Student: What is the target, and where does the binder sit on it?

Tutor: It is a CdiI immunity protein domain-containing protein from Paenibacillus. The site spans helices and loops, mixing aromatic side chains with many acidic ones.

Student: Here is the target sequence: MSKSKNLDTYKWFISGYFNISYRWNELEMAINNFIEYEEKKEVEKLLAEVNFIKELGDWEYLRKVNIETAEIYYDEDRNKEFIRIMISVLTEKLKV

And here is the starting minibinder, 91 residues long: DEDEDVDEDSPEGQAIRRLLNRMMRKASKYMLRRVRKRARRHGMDRAGKRALVDQRLRHFMARKIEVYGHGRVARKVRRKYRRKLYAAVDQ

Here is the predicted structure of the unmutated complex.
């Protein structure tokens, strides 16, 4: 499986940029920090990975990934909203 | 105020140290992968890889100091992981 398929970029984001030290209203700030410090190619990979998560629709899998990677304990509805917001913000920020 | 942190051997200091180590242990493995990937893409030498590690660690820990305080504890954890990541990227 490619690194994109193993959600490596997503896992880096939630462990290094948006983790339990951040409040919900700071998610866009964390995304902006990721964009500032990472190359555009990595930002594009993050967007591709969160789109893949949404298309996969396996929210129990995402719940386990979030807990294991970053100790983020969201219920299914909050995880869906988290992914929706990430896609929205990343899509807007990547417009050329 | 960072230099006048709560005693690091106190229960609070020890709890913050354990938390920061736990978070950093999880983040550092992905950080290492990211540094290696960028280094390969751009042909970075050792100094460049080390600088990238420093940048990532400073960003990570600045937020932890802001949220939890305990700057002395956070800087010790940062130095520990800098050493580990330097050794790994020097390979």

How are variants judged?

Tutor: Each is compared with the baseline, the best design so far. All structures and outcomes here come from computation, not from measurement.

Student: What happens with R22Y and Y30Q in the binder's first helix, plus R56N and R63F in its second?

Tutor: Predicted binding is much weaker. In the baseline, binder Arg22, Arg56 and Arg63 form salt bridges with target Glu71, Glu38 and Glu26, respectively, while binder Tyr30 rests against target Lys11, Trp12 and Thr69. The variant cannot be placed reliably. Lost charge pairing may contribute, but no single mutation can be blamed.

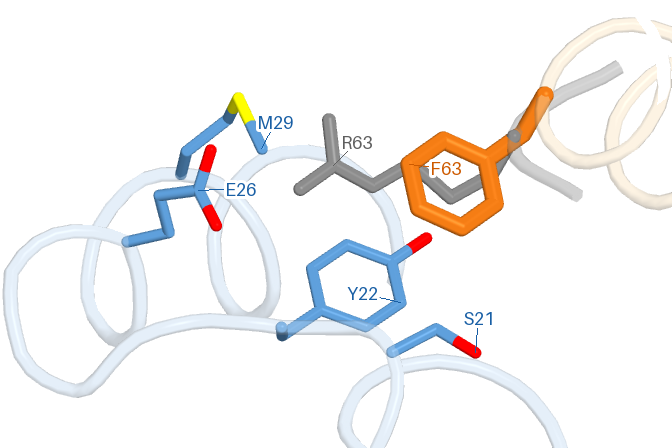
R63F overlaid on the earlier pose near target Ser21, Tyr22 and Glu26, with the old side chain gray, the new one orange and target residues blue. Throughout, dashed lines are the polar contacts of just the one model drawn; the text goes by what most predictions agree on, which may be fewer bonds.

Student: What about R34H with R63L?

Tutor: This is expected to be a much weaker binder. Arg34, in the binder's first helix, pairs with target Asp8 and Glu42, hydrogen-bonds to Thr9 and the Asp8 backbone, and lies against Trp12. The variant's pose is uncertain, but shorter, mostly neutral histidine probably cannot do all that, and leucine cannot pair with target Glu26.

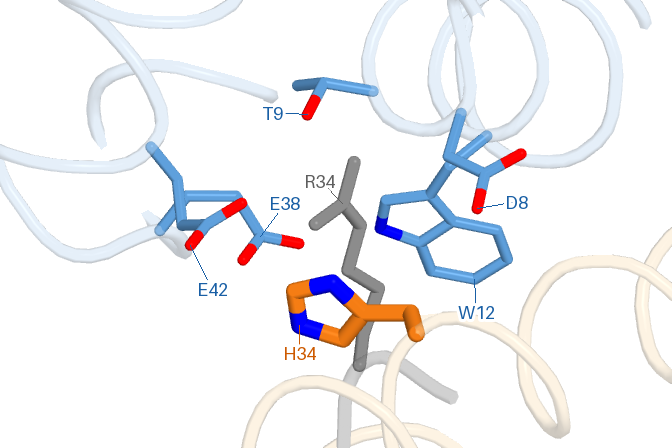
R34H beside target Asp8, Thr9, Trp12 and Glu42.

Student: And R41V alone, in the first helix?

Tutor: It is expected to reduce affinity. Binder Arg41 forms salt bridges with target Glu39 and Glu42, whereas valine makes no lasting contact. That attraction apparently outweighs any repulsion from the target's nearby Lys41 and Lys45.

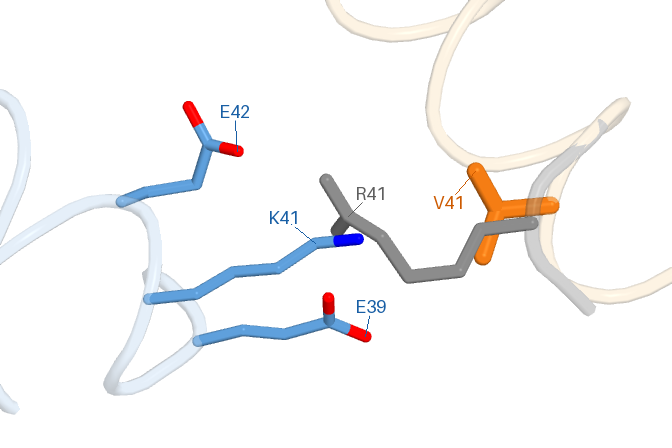
R41V near target Glu39, Lys41 and Glu42.

Student: What does V67A do in the second helix?

Tutor: It is computed to be unfavorable. Binder Val67 only grazes target Ser21, yet with alanine no dependable pose emerges. The contacts do not explain this.

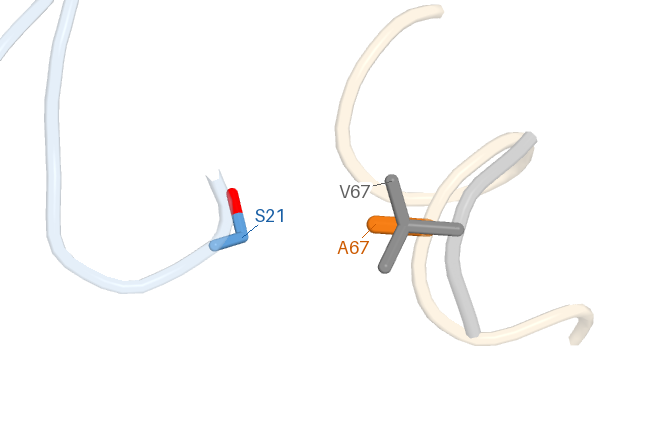
V67A next to target Ser21.

Student: How does R34E with R41Y fare?

Tutor: Predicted binding is far weaker, and the pose is unresolved. Both binder arginines normally pair with the target's acidic patch around Glu42. Tyrosine removes a positive charge and glutamate reverses one, plausibly turning attraction into repulsion. The starting design remains the baseline.

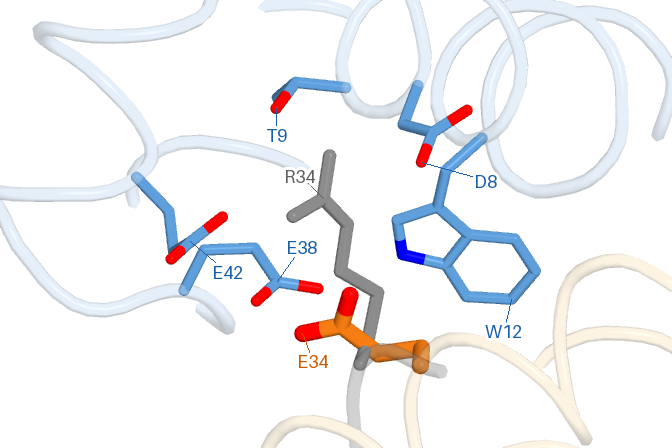
R34E among target Asp8, Trp12, Glu38 and Glu42.

Student: How about H59R with R63K, both in the second helix?

Tutor: The pair is expected to enhance affinity greatly, and becomes the baseline. Binder Arg59 keeps histidine's packing against target Tyr17 and Tyr37 and adds a hydrogen bond to the Gly16 backbone. Binder Lys63 retains the contacts with target Tyr22 and Glu26, and leans on Ser21 instead of bonding to its backbone.

Elsewhere, binder Met23 leaves target Asn19, and binder Arg34 loses its bond to target Thr9. Arginine's longer reach at 59 may explain the gain, but the mutations are not tested separately.

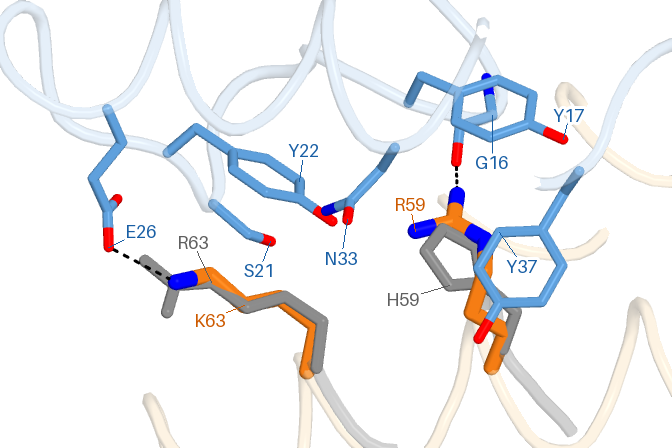
H59R and R63K with target Gly16, Tyr17, Tyr22, Glu26 and Tyr37.

Student: What comes of A27V, in the first helix?

Tutor: Predicted binding is stronger, so valine joins the baseline. Both side chains sit against target Ser15, while binder Lys63 loses its packing on target Ser21. No new contact explains the gain, though valine's extra methyl groups may fill the space more snugly.

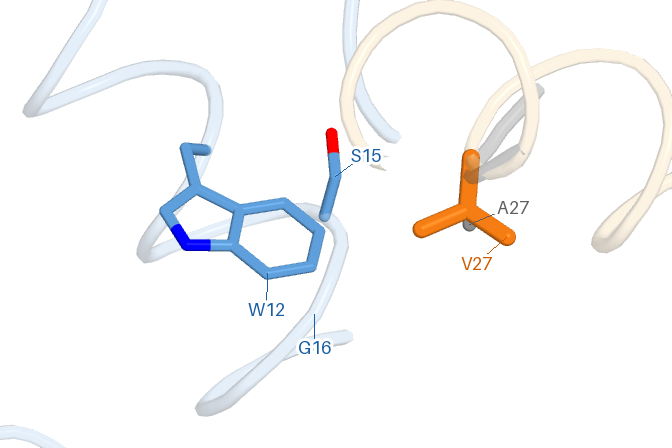
A27V beside target Trp12, Ser15 and Gly16.

Student: Suppose V27H, R41Q, R56I and K64L come together?

Tutor: That is computed to be highly unfavorable. Binder His27 still meets target Ser15 and also reaches Ala70, but Gln41 gives up the salt bridges to target Glu39 and Glu42. Binder Ile56 stays on target Trp12 without pairing with Glu38, and Leu64 loses the hydrogen bonds to target Asn19 and Ser21. These polar losses probably add up, so histidine's own effect is unclear.

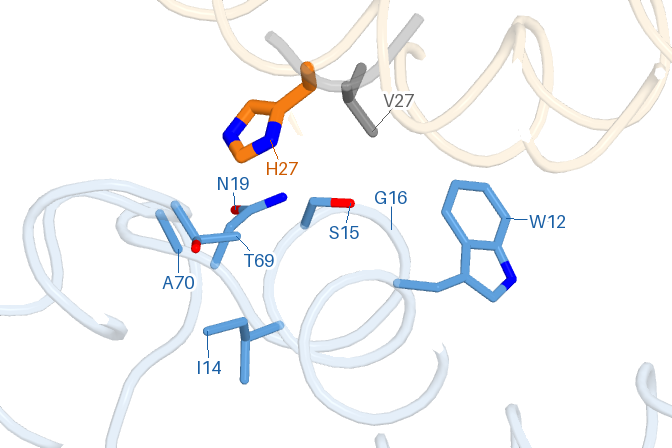
V27H near target Trp12, Ser15 and Ala70.

Student: And K37R, Q55F, R56Y and K64Q together?

Tutor: This variant is expected to be a stronger binder, and all four mutations enter the baseline. In the first helix, binder Arg37 adds a salt bridge to target Asp8 while keeping Glu42. In the second, Phe55 takes over glutamine's packing against target Tyr37. Binder Tyr56 stays on target Trp12 and trades the Glu38 salt bridge for packing and a hydrogen bond. Binder Gln64 still bonds to target Ser21, though no longer to Asn19.

The new rings may suit their aromatic neighbors, but the credit belongs to the set.

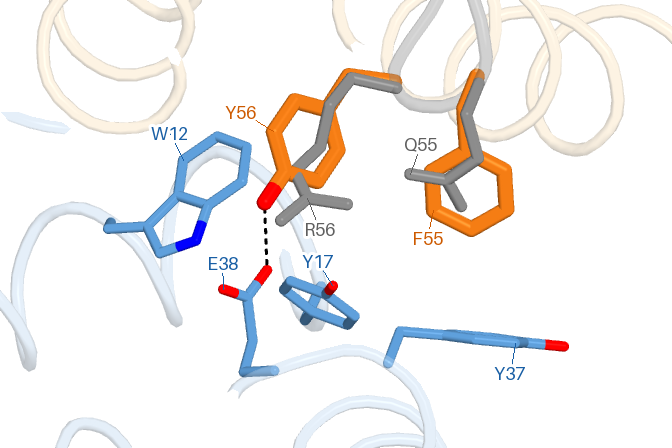
R56Y and Q55F with target Trp12, Tyr17, Tyr37 and Glu38.

Student: What about R33E, Y56K, R59M and K63R?

Tutor: They are expected to reduce affinity sharply. In the binder's first helix, Glu33 puts a negative charge beside target Asp8, where arginine makes a salt bridge. Binder Met59 keeps the packing on target Tyr17 and Tyr37 but loses the Gly16 backbone bond. Binder Lys56 and Arg63 pair with target Glu38 and Glu26, which apparently does not compensate.

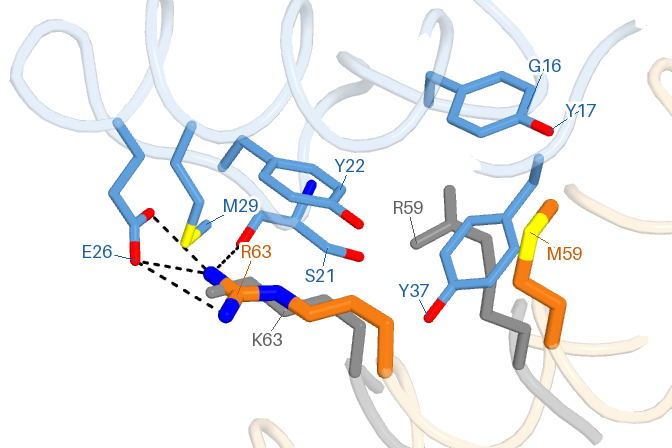
K63R and R59M near target Gly16, Tyr17, Tyr22, Glu26 and Tyr37.

Student: What if the mutations are R59H and K63H?

Tutor: Predicted binding is much weaker. Binder His59 touches target Tyr37 but loses Gly16 and Tyr17. Binder His63 keeps its packing, yet offers target Glu26 a hydrogen bond in place of a salt bridge. This region seems to prefer long, positive side chains at one or both positions.

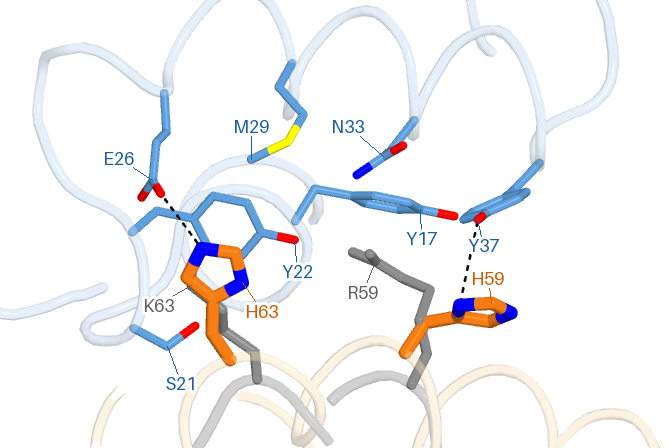
R59H and K63H with target Tyr17, Tyr22, Glu26 and Tyr37.

Student: How do R22P, M23A, R33A and R41N turn out?

Tutor: The combination is computed to be strongly unfavorable. All four binder positions lose steady contact, with target Glu71, Asn19, Asp8 and the Glu39/Glu42 pair, respectively. The replacements are probably too short and lack the needed charge, and proline may also distort the first helix.

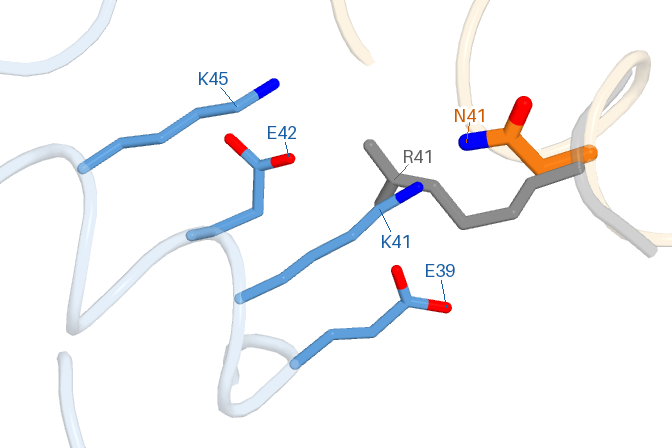
R41N near target Glu39, Lys41, Glu42 and Lys45.

Student: What does R37G do by itself?

Tutor: Predicted binding is about the same, and the baseline keeps Arg37. Glycine loses the salt bridges to target Asp8 and Glu42, but also removes a positive charge near target Lys45. Those effects may offset each other, or neighboring binder arginines may already satisfy these acids.

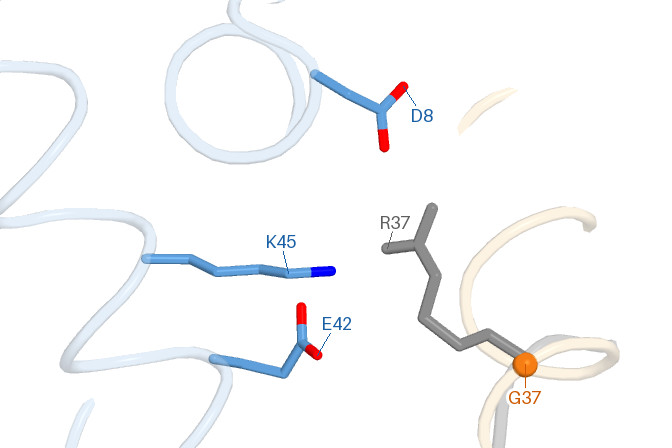
R37G beside target Asp8, Glu42 and Lys45.

Student: And K26Q, in the first helix?

Tutor: It is computed to be roughly neutral and is not kept. Binder Lys26 bonds to the backbone of target Glu68 and pairs with Glu71, while glutamine merely brushes that stretch. Binder Tyr68 gains packing against target Ser21, which might compensate.

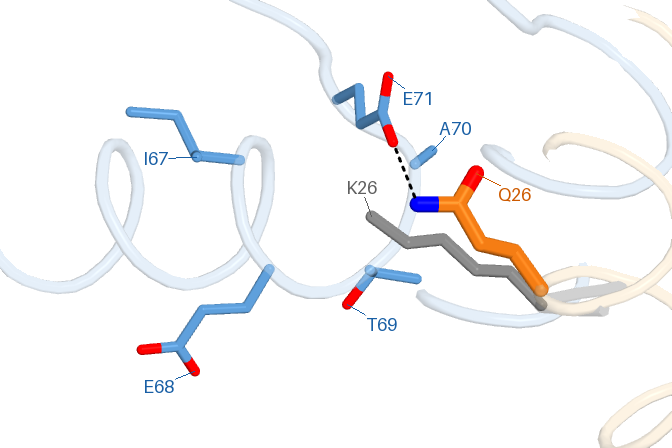
K26Q alongside target Glu68, Thr69, Ala70 and Glu71.

Student: What about reversing that charge with K26E?

Tutor: Affinity is expected to stay about level, so the baseline stands. Glutamate loses the same bonds and only skims target Glu68 and Thr69, while binder Tyr68 again settles against target Ser21. Together, these variants suggest that the charge at 26 matters little.

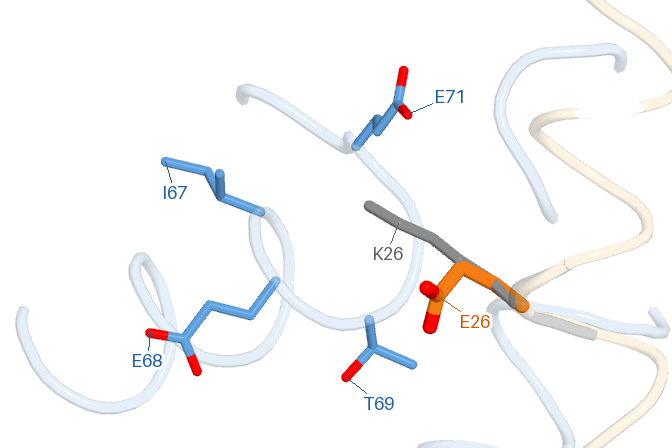
K26E alongside target Glu68, Thr69 and Glu71.

Student: What happens with R22N, M31K, R37K and V67H?

Tutor: This is expected to be a far weaker binder, with no trustworthy pose. In the baseline, binder Arg22 pairs with target Glu71, and binder Met31 and Val67 rest against target Trp12 and Ser21. Losing that pairing or making those packing residues polar could be costly. R37K seems a less likely cause, since even glycine is tolerated there.

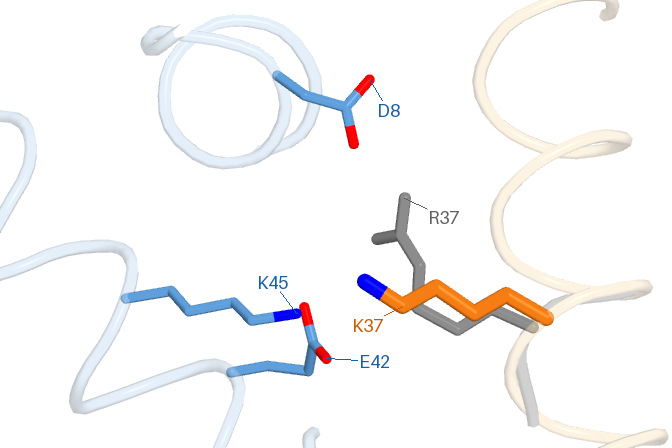
R37K overlaid on the earlier pose near target Asp8, Glu42 and Lys45.

Student: Which design comes out best overall?

Tutor: The one carrying A27V, K37R, Q55F, R56Y, H59R, R63K and K64Q. Its predicted binding is much stronger than the starting design's, and its interface is modelled with confidence.

Its sequence is: DEDEDVDEDSPEGQAIRRLLNRMMRKVSKYMLRRVRRRARRHGMDRAGKRALVDFYLRRFMAKQIEVYGHGRVARKVRRKYRRKLYAAVDQ

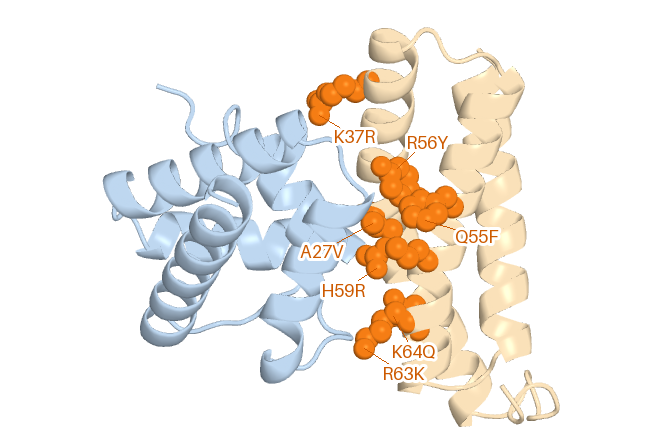
The whole final complex, with the target pale blue, the binder pale orange and side chains that differ from the start as orange spheres.

Student: So what does this target want from a binder?

Tutor: Along the binder's first helix, the predictions favor arginines at 33, 34 and 41, facing target Asp8, Glu39 and Glu42, although only Arg41 is tested alone. They also favor compact, nonpolar Val27 against target Ser15, in a design where Tyr30 and Met31 cover target Trp12. Binder positions 26 and 37 are tolerant despite their salt bridges.

On the second helix, they favor Arg59 with Lys63, reaching the target's Gly16 backbone, its tyrosines and Glu26. Aromatic Phe55 and Tyr56 against target Tyr37 and Trp12 are favored as part of a group, along with a hydrogen-bonding side chain at 64 for target Ser21.

The predictions argue against stripping or reversing the positive charges at 33, 34 and 41, putting histidines at both 59 and 63, or shrinking Val67 to alanine.